# Fitting a nanobody to a DUF2691 protein

How can one binding surface satisfy oily side chains and charged ones that lie close together? That was the problem posed by a site on a DUF2691 domain-containing protein from Paenibacillus. Its strands displayed mostly aliphatic and aromatic groups, while its loops carried many polar ones, which are costly to bury without a partner.

Target sequence: MRGISFEIPNEYGKWLPNILKPIDCKEYNWIIGAGEEYKLQDNDLVSLFPDDVDILKGKELLQFIDTTEPQYIIFADLKAFPLESNLLEIDSYEDFLISDCELILLIVDSVYTSLYCKDVETLNELYANASSLNVDSLTYITDDNNFSKKLKVR

Starting nanobody: EVQLVESGGGVVQPGGSLRLSCAASGFTFGLSIMYWYRQAAGIERELIASITSFGSALYVKSVKGRFTISRDNSENTMYLQMNSLRAEDTGLYYCAKTRPLRVGGGFRFSIGGLYWGQGTLVTVSS

Every structure and outcome here came from computation, and none from an assay. Residues are numbered sequentially along each chain, without an antibody numbering scheme.

At the start, the binder's CDR1 lay against target I74 and D109 to V111, and its CDR2 against target N10 to Y12 and Y72. CDR3 reached target F75, V108, D109 and V153, and the framework also took part. Each design was made by editing the template, meaning the best binder so far.

## Design 1

The edits were S to D at position 56 in CDR2 and T to I at position 98 in CDR3. S56 had made a backbone hydrogen bond with target N10, while T98 had rested against target F75 and D109 and hydrogen-bonded to the latter. The change hurt predicted binding badly, and no reliable pose emerged. Isoleucine lacks threonine's hydroxyl and may have left target D109 short of a partner, though the new charge at 56 could also have been responsible.

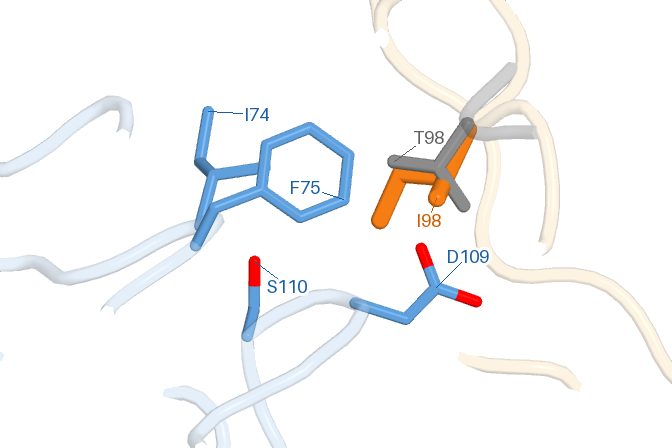
T to I at position 98, overlaid on the template's pose, with the old side chain gray, the new one orange and target I74, F75, D109 and S110 blue. Each close-up shows one of several predicted models, with close polar atoms joined by dashes; the discussion ignores those that don't recur across predictions.

## Design 2

CDR1 received I to K at position 33 and Y to H at position 35. I33 had touched target D109 and V111, and Y35 had lain against target I74 while hydrogen-bonding to D109 and S110. In this binder, the pair greatly reduced modelled binding. The complex became uncertain. Lysine probably suited a partly nonpolar contact poorly, and histidine cannot match tyrosine's reach, but their effects were not separated.

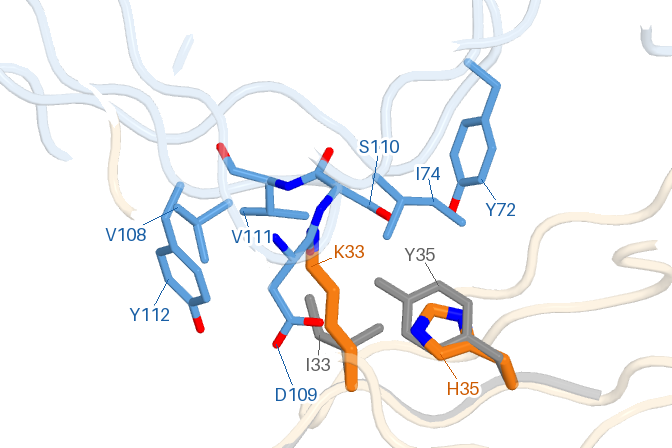
I to K at position 33 and Y to H at position 35, overlaid on the template's pose near target I74, D109, S110 and V111.

## Design 3

This design combined S to L at position 50 in CDR2 with F to V at position 109 in CDR3. S50 had hydrogen-bonded to target N10 and Y72, and binder F109 had leaned on target V153. The predicted consequence was much weaker binding, with no dependable placement. Either exchanging a small hydroxyl-bearing residue for a bulky one or removing the aromatic ring might account for it.

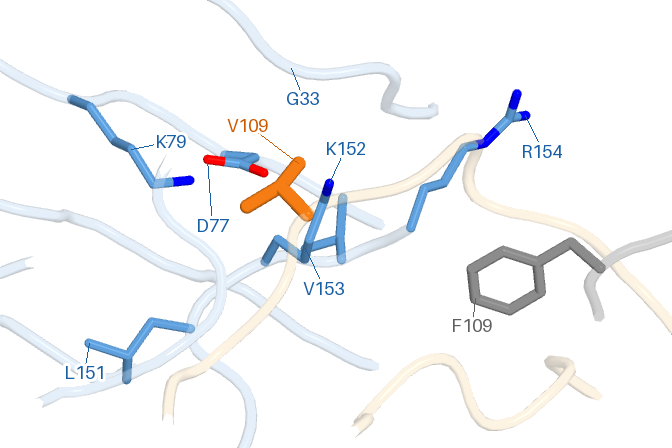
F to V at position 109, overlaid on the template's pose near target K152, V153 and R154.

## Design 4

The only edit was I to R at position 33, the CDR1 residue that had contacted target D109 and V111. The change hurt computed binding severely and left the pose unresolved. A nearby carboxylate did not guarantee a useful salt bridge. Arginine was probably too long and polar for the space isoleucine had filled.

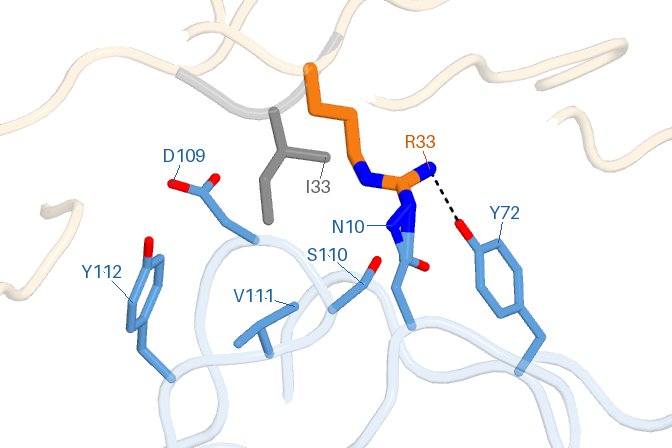
I to R at position 33, with target D109, S110, V111 and Y112.

## Design 5

The edits were S to L at position 56 in CDR2 and G to D at position 112 in CDR3. S56 had shared a backbone hydrogen bond with target N10, and binder G112 had grazed target R154. Together they sharply reduced predicted binding, and the binder could not be placed reliably. A backbone bond needs no particular side chain, so altered shape in either loop was a plausible cause.

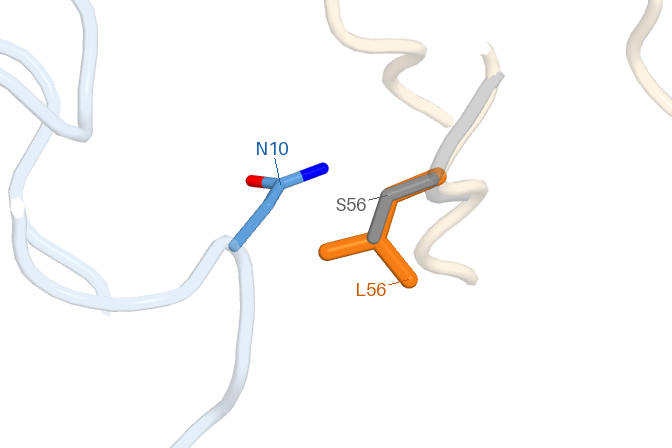
S to L at position 56, overlaid on the template's pose beside target N10.

## Design 6

CDR3 received L to V at position 101 and G to D at position 113. L101 had sat against target V108, and G113 had brushed target F75 and R154. The modelled consequence was weaker binding, without a trustworthy pose. Valine may have fallen short of its nonpolar partner, or aspartate may have been unwelcome near the target's phenylalanine ring.

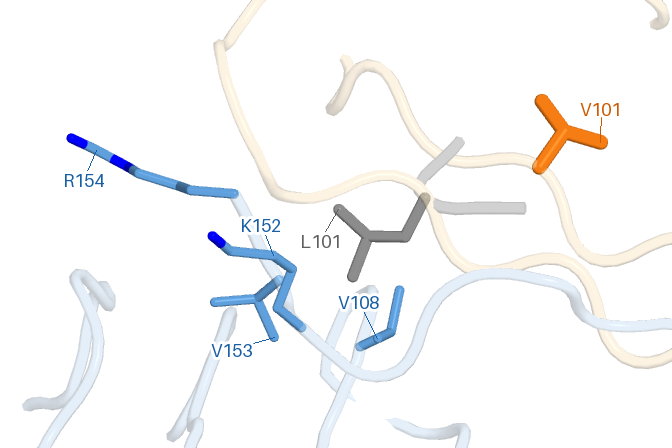
L to V at position 101, overlaid on the template's pose near target V108 and V153.

## Design 7

The edit was L to D at position 58 in CDR2, where leucine had nestled among target N10, E11, Y12 and Y72. The change hurt predicted binding greatly, and no clear arrangement remained. Aspartate likely removed nonpolar cover from the target's tyrosines while bringing a negative charge close to its E11.

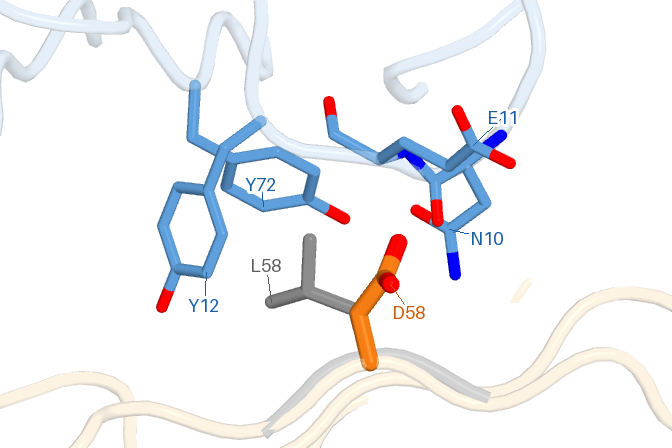
L to D at position 58, overlaid on the template's pose among target N10, E11, Y12 and Y72.

## Design 8

This design paired Y to S at position 35 in CDR1 with G to W at position 113 in CDR3. Y35 had linked target I74, D109 and S110, whereas G113 had only skimmed target F75 and R154. In this binder, the edits strongly reduced computed binding, leaving the pose in doubt. Serine kept a hydroxyl but probably could not carry it far enough, and tryptophan may have crowded the interface.

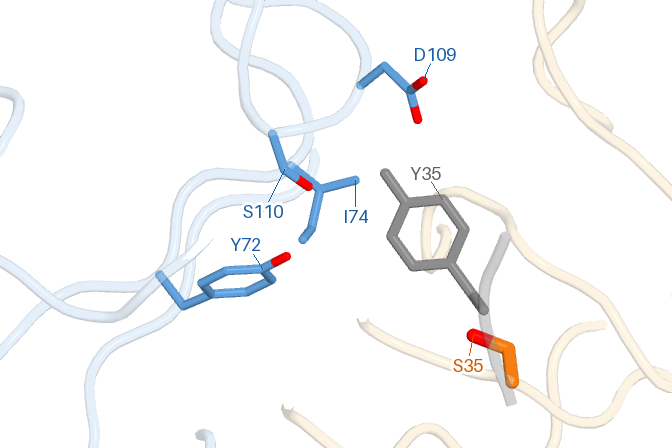
Y to S at position 35, with target Y72, I74, D109 and S110.

## Design 9

The edit was I to T at position 51, a CDR2 residue in marginal contact with target N10. The predicted consequence was far weaker binding, with no settled pose. The contacts did not explain this. Position 51 usually faces a nanobody's core, so isoleucine may have braced CDR2 from within.

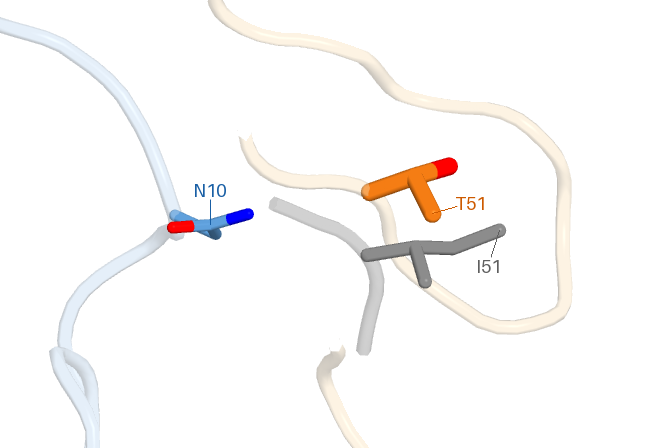
I to T at position 51, beside target N10.

## Design 10

The edits were I to L at position 51 in CDR2 and G to E at position 112 in CDR3. The old residues had lightly touched target N10 and R154, respectively. The change hurt modelled binding badly and gave no credible complex. Such faint contacts offered little explanation. Isoleucine's exact shape or glycine's backbone freedom may have mattered. The starting nanobody remained the template.

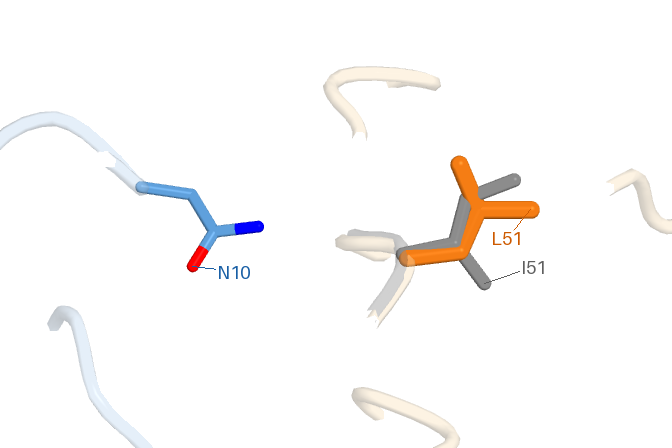
I to L at position 51, overlaid on the template's pose beside target N10.

## Design 11

CDR3 received R to Y at position 108 and I to G at position 111. Neither old residue had kept a consistent contact with the target. In this binder, the pair boosted predicted binding, and the design became the template.

The pose shifted, with binder Y108 grazing target S114, Y116 and F147, and binder G111 brushing target V153 and R154. Because these contacts were light, the gain may have come from how the loop settled as a whole. Neither edit could be credited alone.

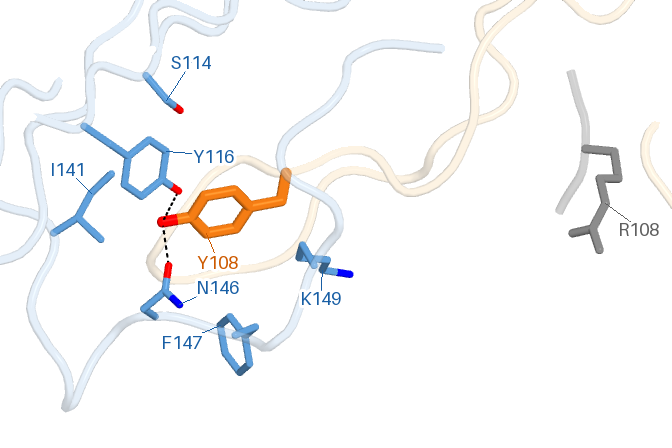
R to Y at position 108, with the previous binder overlaid on the new pose near target S114, Y116 and F147.

## Design 12

The edit was I to L at position 33 in CDR1, where isoleucine had met target D109 and V111. The computed consequence was roughly preserved binding, so the template kept I33. Leucine still lay against target D109 but traded V111 for Y112. Set beside the arginine result, this suggested that compact nonpolar character mattered more here than exact branching.

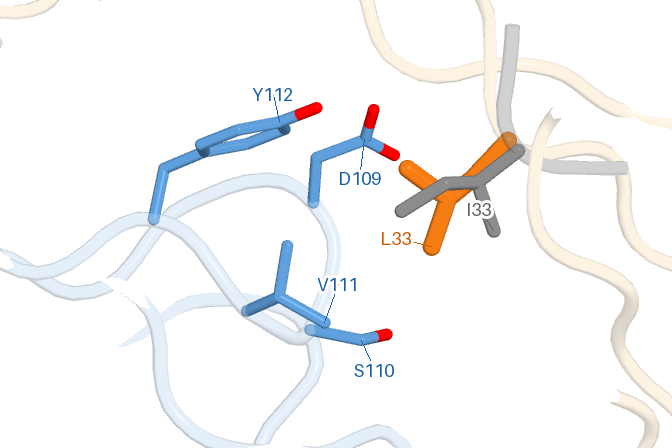
I to L at position 33, with target D109, V111 and Y112.

## Design 13

The CDR3 edits were Y to F at position 108 and L to Y at position 114. Binder Y108 had skimmed target S114, Y116 and F147, and binder L114 had just reached target E36. The change helped predicted binding, and both edits were carried forward.

Binder F108 made only glancing contact with target V108 and S148. Binder Y114, however, hydrogen-bonded to target E36 and pressed against both E36 and F75. A ring tipped with a hydroxyl suits such a mixed patch, making Y114 the likelier contributor, although it was not tested alone.

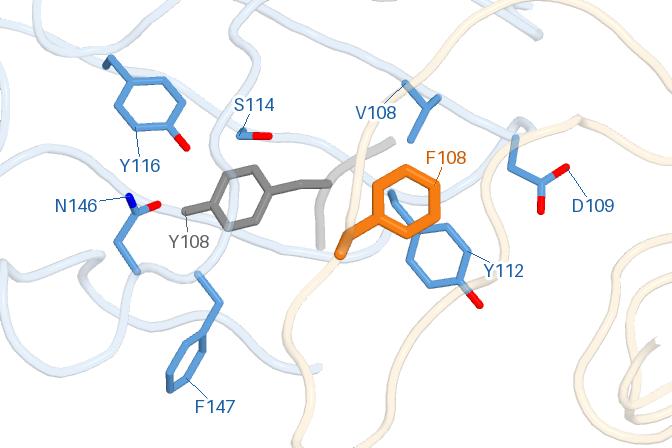
Y to F at position 108, with target V108, S114, Y116 and F147.

## Design 14

This design combined I to V at position 33 in CDR1 with R to V at position 102 in CDR3. I33 had touched target D109 and V111. R102 had formed a salt bridge with target E7, and had both hydrogen-bonded to and rested on target Y112. In this binder, the pair scarcely altered modelled binding, and neither edit was kept.

V33 contacted target D109 and made a backbone hydrogen bond with it, while V102 stayed against target Y112. The salt bridge may have been worth little, as exposed ones often are, or the edits may have offset each other.

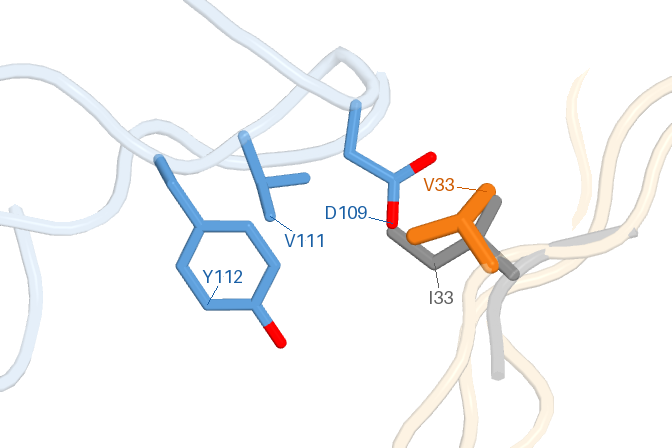
I to V at position 33, with target D109, V111 and Y112.

## Design 15

The current template received L to D at position 58 in CDR2, where leucine had still contacted target N10, E11, Y12 and Y72. The predicted consequence was greatly weakened binding, with no reliable pose, as in design 7. The revised CDR3 apparently could not compensate for an acid in this aromatic, acidic neighbourhood.

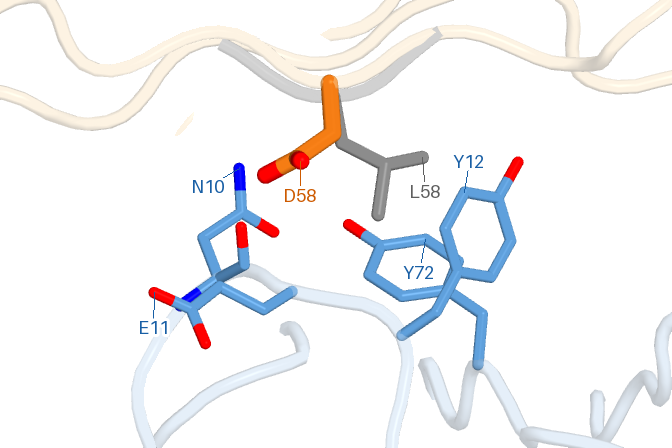
L to D at position 58, overlaid on the template's pose among target N10, E11, Y12 and Y72.

## Design 16

The edit was P to L at position 100 in CDR3, where proline had made no lasting contact with the target. The change helped computed binding and entered the template. L100 settled against target V108 and Y112. It probably covered nonpolar surface that proline could not reach, although releasing proline's backbone constraint may also have contributed.

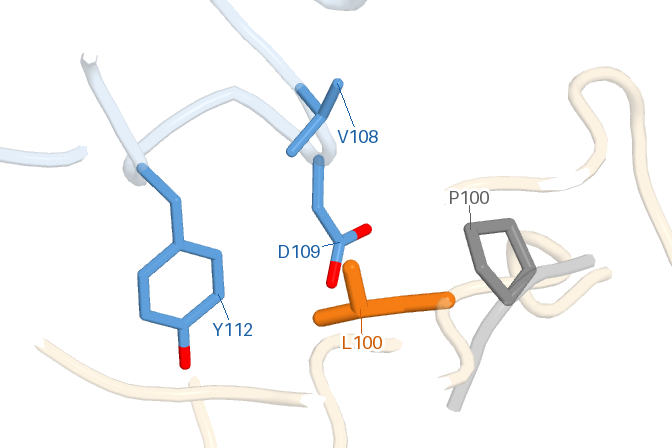
P to L at position 100, with target V108, D109 and Y112.

## Design 17

The edit was S to R at position 50 in CDR2, where serine had hydrogen-bonded to target N10 and Y72. In this binder, it sharply reduced predicted binding and was not kept.

Arginine bonded to both partners, added a bond to the backbone of target N10 and lay against target Y72. But the pose moved. Binder I33 left target V111, binder Y35 lost its bond to the backbone of target D109, and binder L47 left target Y72. The larger side chain seemed to gain local contacts at the expense of the wider fit.

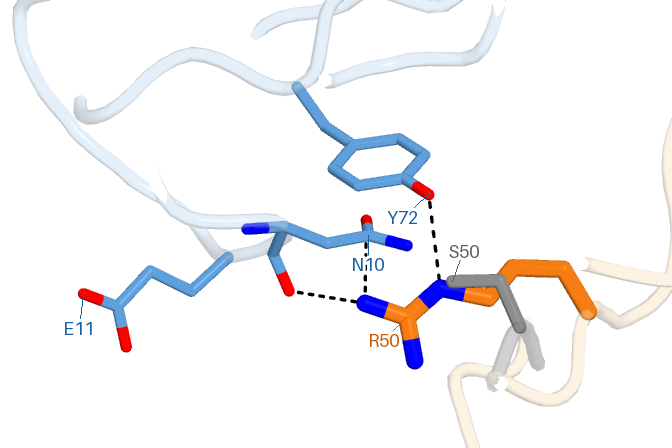
S to R at position 50, with target N10, E11 and Y72.

## What the target asked of a binder

Design 16 ranked best overall, with predicted binding far better than the start's. Its differences all lay in CDR3: P to L at position 100, R to F at position 108, I to G at position 111 and L to Y at position 114.

Final sequence: EVQLVESGGGVVQPGGSLRLSCAASGFTFGLSIMYWYRQAAGIERELIASITSFGSALYVKSVKGRFTISRDNSENTMYLQMNSLRAEDTGLYYCAKTRLLRVGGGFFFSGGGYYWGQGTLVTVSS

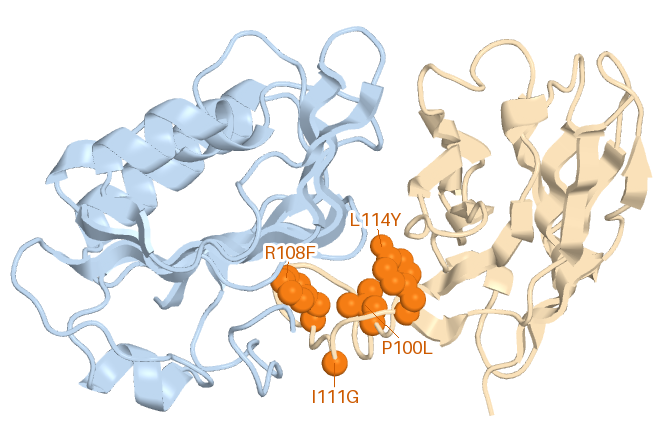
The whole final complex, with the target pale blue, the binder pale orange and side chains that differ from the start as orange spheres.

In this confidently modelled interface, the predictions favored binder hydroxyls facing the target's polar groups. Binder Y35 bonded to target D109 and S110, binder T98 to target D109, binder S50 to target N10 and Y72, and binder Y37 and Y114 to target E36. Backbone bonds at binder S56 and Y59 held target N10 and Y12.

Around these bonds, the predictions favored nonpolar cover: a compact aliphatic residue at binder position 33, leucine at 58 against target Y12 and Y72, and leucine at 100 against target V108 and Y112. The binder's framework added L47 against target Y72 and I74, and V60 against target L45.

The predictions argued against arginine at binder positions 33 and 50, aspartate at 58 and threonine in place of I51. They also supported keeping the binder's Y35, S56, T98, L101, F109, G112 and G113, though less firmly, since those residues were only ever changed alongside another edit.